# A helical minibinder on the strands of a pilus assembly protein

A phenylalanine lay at the middle of this site, on a strand flanked by small residues and polar loops. The target was a pilus assembly protein N-terminal domain-containing protein from Rhodobacterales, and the binder had 76 residues. All structures and effects described here are model predictions, plausible but untested by experiment.

Target sequence: MRYIAHIGLSLCLSLPVGADQVQDNLMIPIIESEGSLVQLEHAASTVFVADPNIASLQVVSNKTVFVLAHMVGKTTLYALDENDDIILQKEIVVHKSLQHLQQQLREQSGS

Starting binder: SNYPKKKKKIQSIFLEFYEEKAKTASEEELNRMLDDFIEQFSPKARKKYKPLKASAFSDKELEEIKKELKEKIKQQ

Folding the sequences together gives this model.
Amino acid sequence: MRYIAHIGLSLCLSLPVGADQVQDNLMIPIIESEGSLVQLEHAASTVFVADPNIASLQVVSNKTVFVLAHMVGKTTLYALDENDDIILQKEIVVHKSLQHLQQQLREQSGS
Amino acid sequence: SNYPKKKKKIQSIFLEFYEEKAKTASEEELNRMLDDFIEQFSPKARKKYKPLKASAFSDKELEEIKKELKEKIKQQ
Repeated sequence: MRYIAHIGLSLCLSLPVGADQVQDNLMIPIIESEGSLVQLEHAASTVFVADPNIASLQVVSNKTVFVLAHMVGKTTLYALDENDDIILQKEIVVHKSLQHLQQQLREQSGS
Repeated sequence: SNYPKKKKKIQSIFLEFYEEKAKTASEEELNRMLDDFIEQFSPKARKKYKPLKASAFSDKELEEIKKELKEKIKQQ
């Protein structure tokens, strides 16, 4: 009597998720032409953005930065401490408001 | 703060951003990006709200950072 104990080859069919947004950083969504206050957990010595044409900064205190969105797009907010180590790295996502899009659609349809 | 460490950190961050943008942007647009990035650290270009005191570079330091970035960009 032959018994074939087949070792169950678990074929793990997992699709790599490589087309989605990077989920490692917390994103800051801001509506174009608006601003957001960003609180830091630690005191910053230096704050800046990678592309200041997308968003600019106004420093309120060593723990509070106002981010003003200029253009639809994505950039990154950086904060360094007094040792020049990164203490914040967050993606800024500038988009149009849903209300502004809905208003444009109403006007476009001639209502 | 430690100028050589801060300079290297800021340059590294910009070079990574520049490399990605260079895939779709013109050379003129990329040159403007460098100038705009550097201006964030200028004490003279600030208008109403100054950066954190330790975040600013002197004009001489900014010229050095910008010159070195341009050389690194040419090597790419």

That phenylalanine, target F48, was surrounded by binder I10, I13, F37, Q40 and F41. Each candidate made substitutions in the best binder so far, called the working design, and was compared with it.

## The two ends of the site

The first candidate was K21R/K50E. Binder K21 had grazed target D51, while K50 had no steady partner. The pair was predicted to be very harmful, and no reliable pose emerged. Such sparse original contacts did not explain the loss.

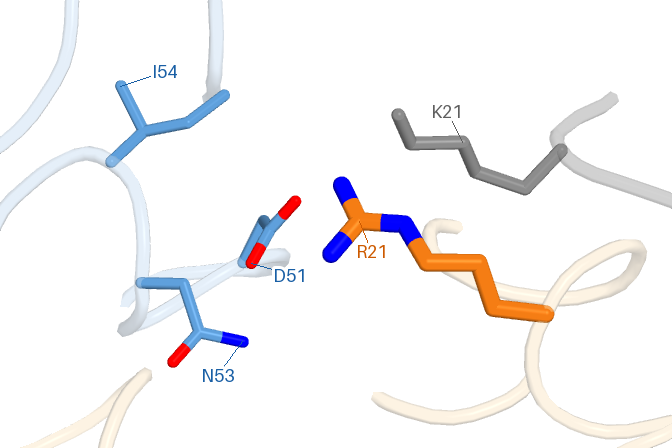
K21R near target D51, N53 and I54, with the old side chain gray, the new one orange and target residues blue. Each close-up shows one of several predicted models, with close polar atoms joined by dashes; the text follows the consensus of the predictions, so the two can differ.

In F17H/L52F, binder F17 had rested on target A50 and D51, and L52 on target A44, S45, V59 and N62. Predicted affinity increased, and this became the working design. H17 lay against target A50, T76 and Y78 and hydrogen-bonded to Y78, while F52 covered target A44, V59, S61 and N62. Binder Y18 also reached target A50 and D51. Histidine's polar ring and phenylalanine's broad face may both have contributed.

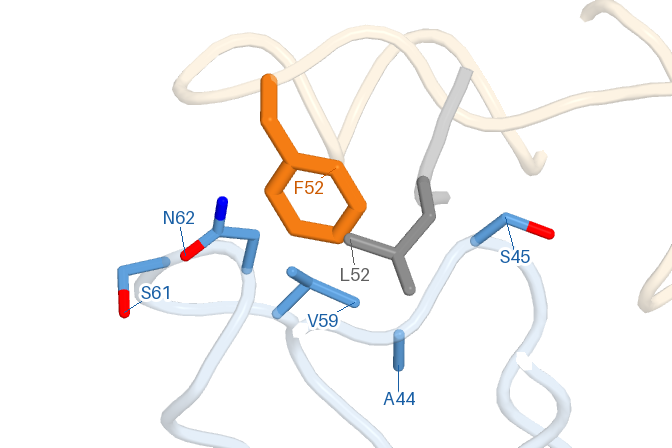
L52F beside target A44, S45, V59, S61 and N62.

## The central strand and its surroundings

Next came K6I/Q40Y/R46S. Binder K6 had hydrogen-bonded to target T46 and formed a salt bridge with D84. Q40 had packed against target F48 and P52 and bonded to the V49 backbone, and R46 had bonded to the target's V47 backbone. Predicted affinity fell sharply, leaving no dependable pose. Disturbing these polar anchors together was a likely cause.

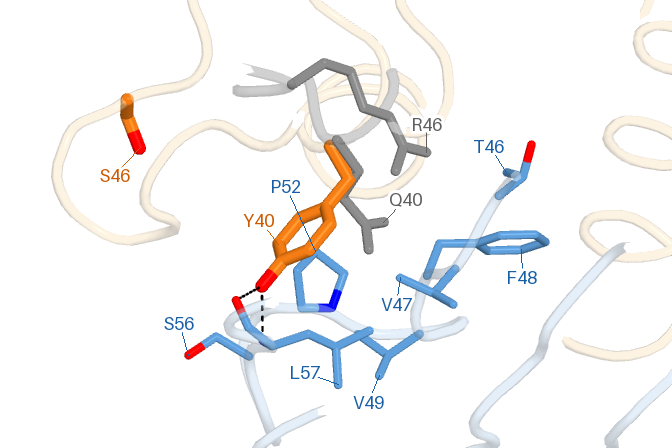
Q40Y and R46S around target V47, F48, V49 and P52.

Y18N/A45Y/P51A replaced binder Y18, which had touched target A50 and D51 and bonded to the A50 backbone; A45, which had no stable contact; and P51, which had brushed target V59, V60 and S61. The set was predicted to be helpful and was carried forward. N18 kept the backbone bond, Y45 added one to target L57, and A51 settled against target S61. The longer reach of tyrosine may have helped, though no substitution was tested alone.

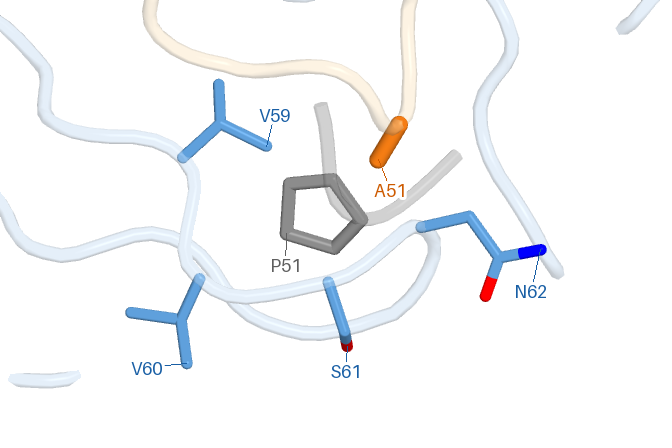
P51A beside target V59, V60, S61 and N62.

S1P/H17F/R46K altered the binder's free S1, the H17 bonded to target Y78, and the R46 bonded to target V47. A large decrease in predicted affinity followed, with no trustworthy pose. Phenylalanine cannot make histidine's hydrogen bond, and lysine may have imitated arginine poorly.

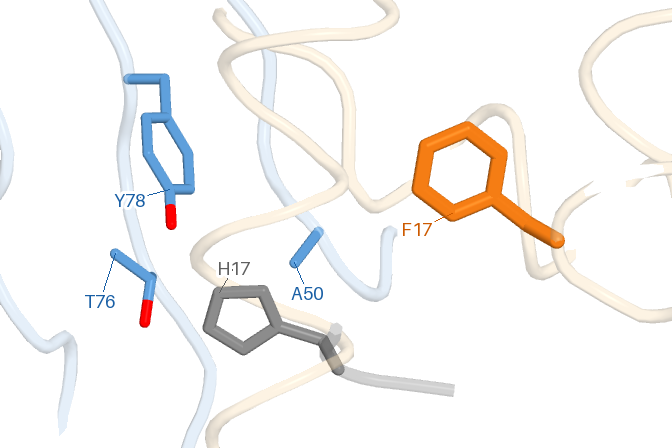
H17F near target A50, T76 and Y78.

In K9Q/F41E/F52Y, binder K9 had contacted target L80 and D84, F41 had packed against target T46 and F48, and F52 against target A44, S45, V47, V59 and N62. This candidate was predicted to be very harmful. Q9 kept a bond to the target's D84 backbone, but E41 only skimmed the strand and Y52 retained just target N62. Binder K6 and R46 also lost hydrogen bonds. A charge and a hydroxyl probably suited these largely nonpolar contacts badly.

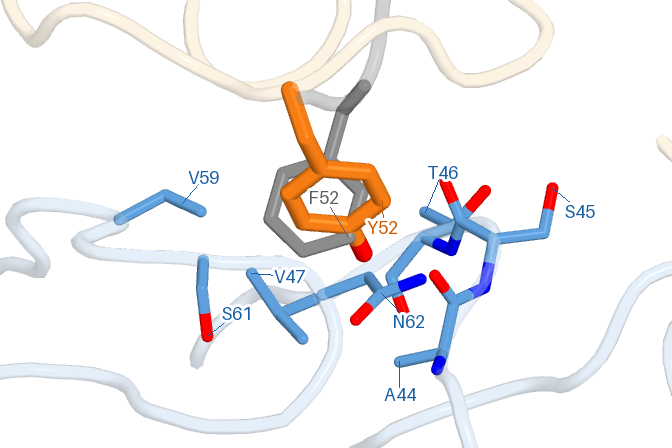
F52Y among target A44, S45, V47, V59 and N62.

S1Y/F41V/R46L again changed the unengaged S1, the F41 on target T46 and F48, and the R46 bonded to target V47. Predicted affinity decreased greatly. Y1 and L46 found no steady partners, and V41 only grazed target T46. Valine was probably too short to reach target F48, and leucine's side chain cannot hydrogen-bond.

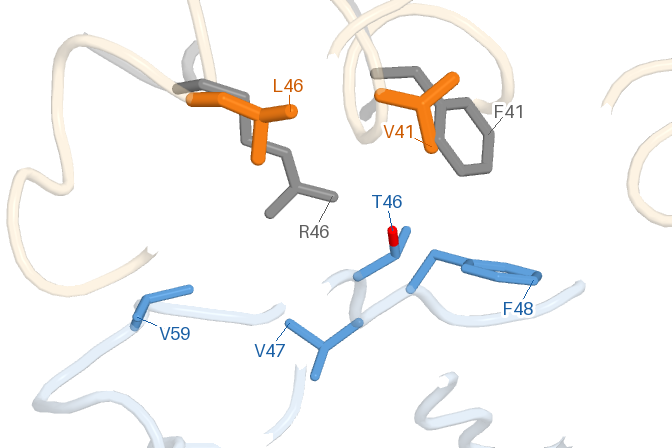
F41V and R46L near target T46, V47, F48 and V59.

## The rim and the aromatic cluster

P4E/D36K changed binder P4, which had no lasting contact, and D36, which had lightly touched target P52 and N53. The pair was predicted to be harmful. E4 stayed unengaged, while K36 packed against target P52 and bonded to N53. However, binder K5 lost its bond to target N83, and K6 its hold on target T46. Losses along the first helix may have outweighed the local gain.

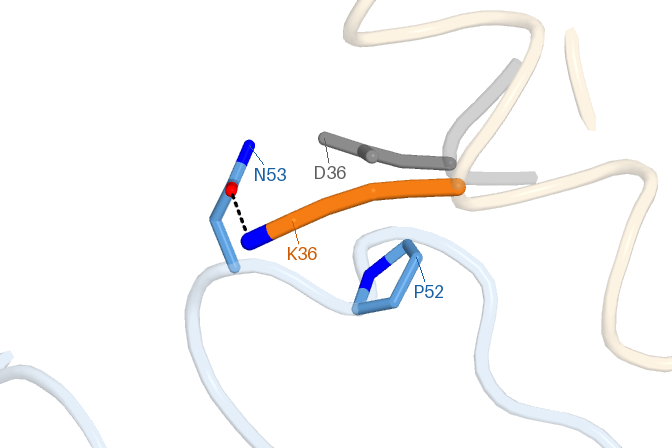
D36K beside target P52 and N53.

With I10L/F37S/Y49L, the binder exchanged I10 from against target F48, F37 from against target F48 and A50, and Y49 from against target Q58 and V59. Predicted affinity dropped steeply, and the model could not place the binder confidently. Serine at 37 plausibly left target F48 poorly covered.

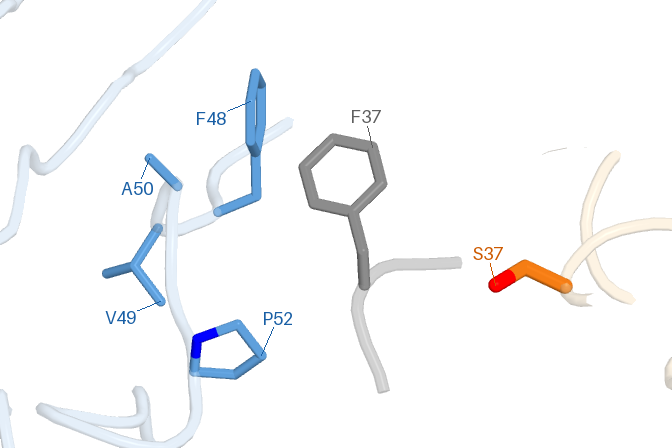
F37S near target F48, V49, A50 and P52.

D36E/F41Y/Y45N involved binder D36, loosely beside target P52 and N53; F41, on target T46 and F48; and Y45, bonded to the target's L57 backbone. The combination was predicted to be very harmful and gave no reliable pose. A hydroxyl at 41 may have fitted badly, or N45 may have fallen short of the backbone.

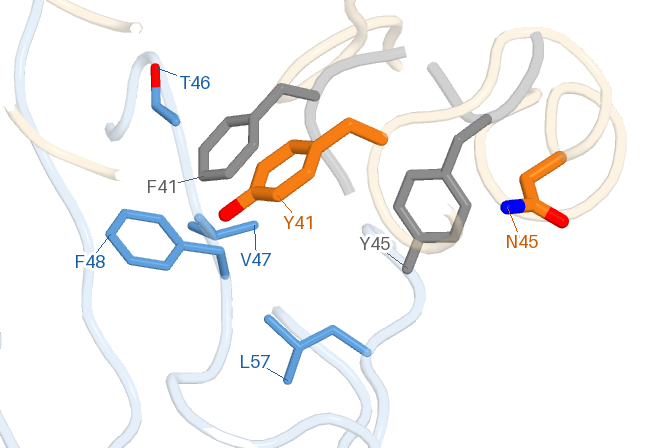
F41Y and Y45N near target T46, V47, F48 and L57.

In I10V/Q40R/Y49D, binder I10 and Q40 had flanked target F48, with Q40 also bonded to the V49 backbone, and Y49 had lain on target Q58 and V59. Predicted affinity was much lower, and the pose was uncertain. Less packing and new charges were possible causes.

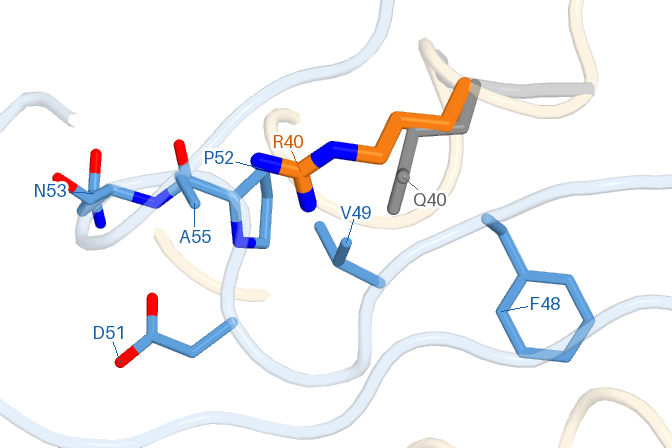
Q40R near target F48, V49, D51 and P52.

## The binder's loop and the neighbouring helices

Y49N/A51T replaced binder Y49, on target Q58 and V59, and A51, on target S61. The pair was predicted to be harmless, leaving affinity about level, and was not kept. N49 brushed target L57, Q58 and V59, and T51 brushed V59. The ring at 49 thus seemed dispensable in this setting.

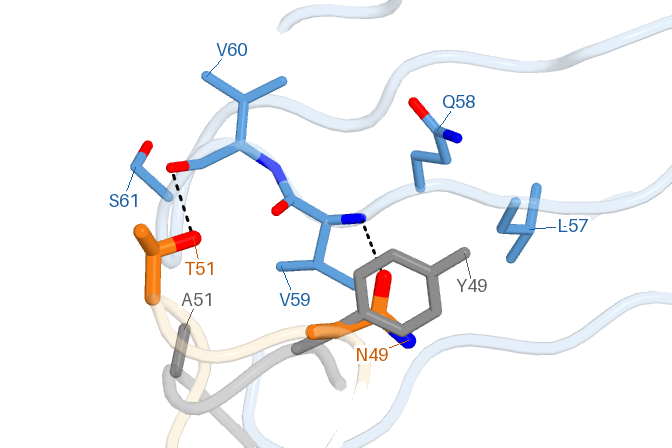
Y49N and A51T along target L57 to S61.

In T24A/R46Y/K53R, only binder R46 had a steady contact, its bond to the target's V47 backbone. Predicted affinity rose, making this the working design. Y46 preserved the bond and added packing against target V47 and V59, while binder Y49 gained a bond to the target's V60 backbone. Since A24 and R53 had no steady contacts, tyrosine's pairing of a polar group with a nonpolar ring was the likeliest explanation, though it was not isolated.

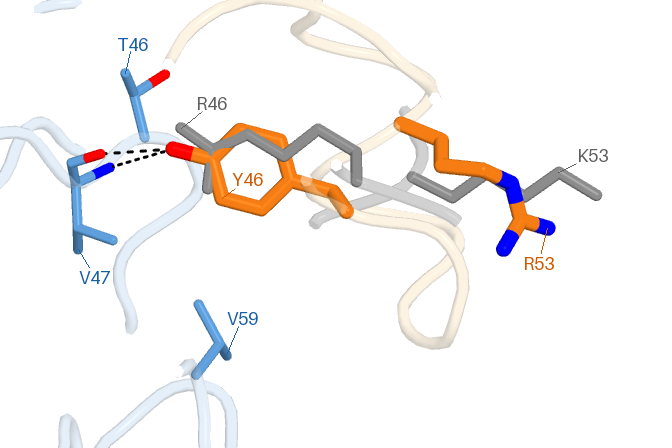
R46Y and K53R, shown with target T46, V47 and V59.

F37Q/A51P changed binder F37, packed against target F48 and A50, and A51, now just touching target S45. The substitutions were predicted to be very harmful. The binder shifted, Q37 traded packing for a bond to the target's A50 backbone, and P51 had no stable partner. The bond probably could not replace the ring, although proline may have shared the blame.

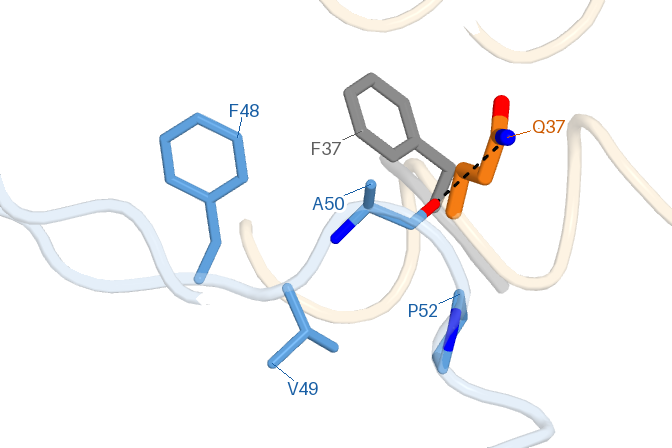
F37Q beside target F48, V49, A50 and P52.

Q40V/F41I/F52W altered binder Q40, on target F48, V49 and P52; F41, on target T46 and F48; and F52, spread over target A44 to V47, V59 and N62. Predicted affinity decreased sharply, without a credible pose. Valine's side chain could not supply the bond to target V49, isoleucine offered no ring, and tryptophan may have been too bulky.

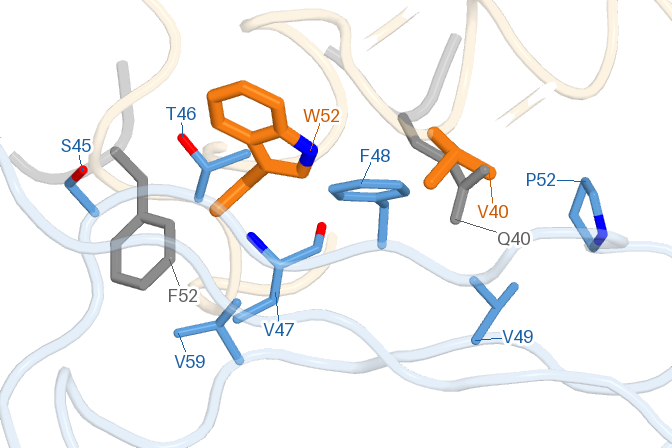
Q40V and F52W around target S45, T46, F48, V49 and V59.

In F14M/H17M/R32H, binder F14 and R32 had lacked steady contacts, whereas H17 had engaged target A50, T76 and Y78. The predicted effect was strongly harmful. The pose moved, none of the new residues held the target, and binder K6 let go of target T46. Losing the bond to target Y78 may have contributed, as may altered packing within the binder.

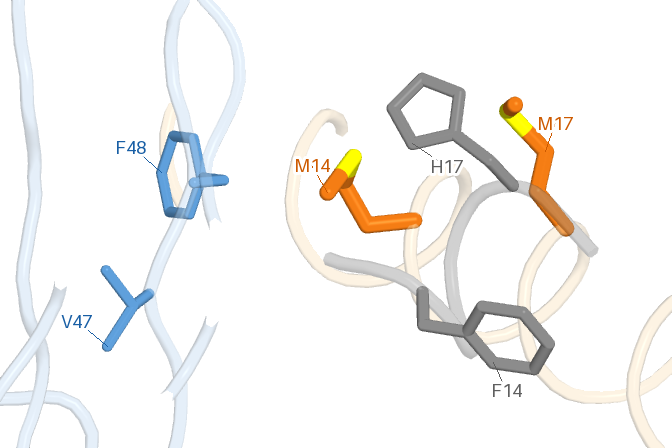
F14M and H17M, shown with target V47 and F48.

## The whole interface

The best design combined F17H/L52F, Y18N/A45Y/P51A and T24A/R46Y/K53R. Its interface was modelled with confidence, and its predicted affinity was far above the starting binder's.

Best design: SNYPKKKKKIQSIFLEHNEEKAKAASEEELNRMLDDFIEQFSPKYYKKYKAFRASAFSDKELEEIKKELKEKIKQQ

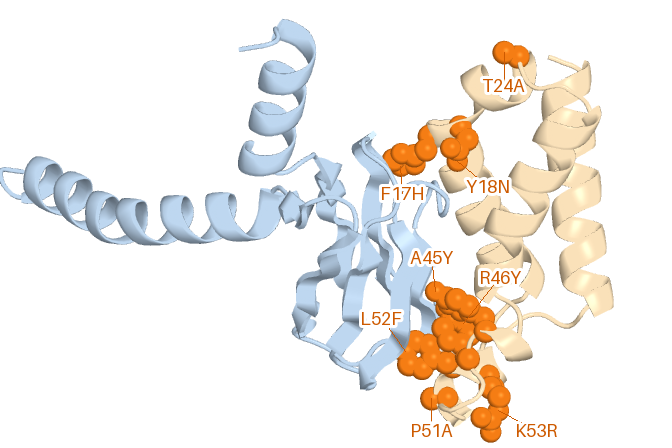
The final complex, with the target pale blue, the binder pale orange and side chains that differ from the start as orange spheres.

Because substitutions came in groups, preferences at single positions remained inferences. The predictions favored nonpolar cover for target F48, supplied by binder I10, I13, F37 and F41, and a plain phenyl ring at binder 52 over target A44 to V47, V59 and N62.

Around that core, they favored side chains able to hydrogen-bond: binder H17 to target Y78, K6 to target T46, and N18, Q40, Y45 and Y46 to the target backbone at A50, V49, L57 and V47, respectively. Binder position 49 appeared more tolerant.

The predictions argued against smaller or more polar residues at binder 37 and 41, tyrosine or tryptophan at 52, replacing Q40 or H17, and gaining rim contacts at the expense of established ones.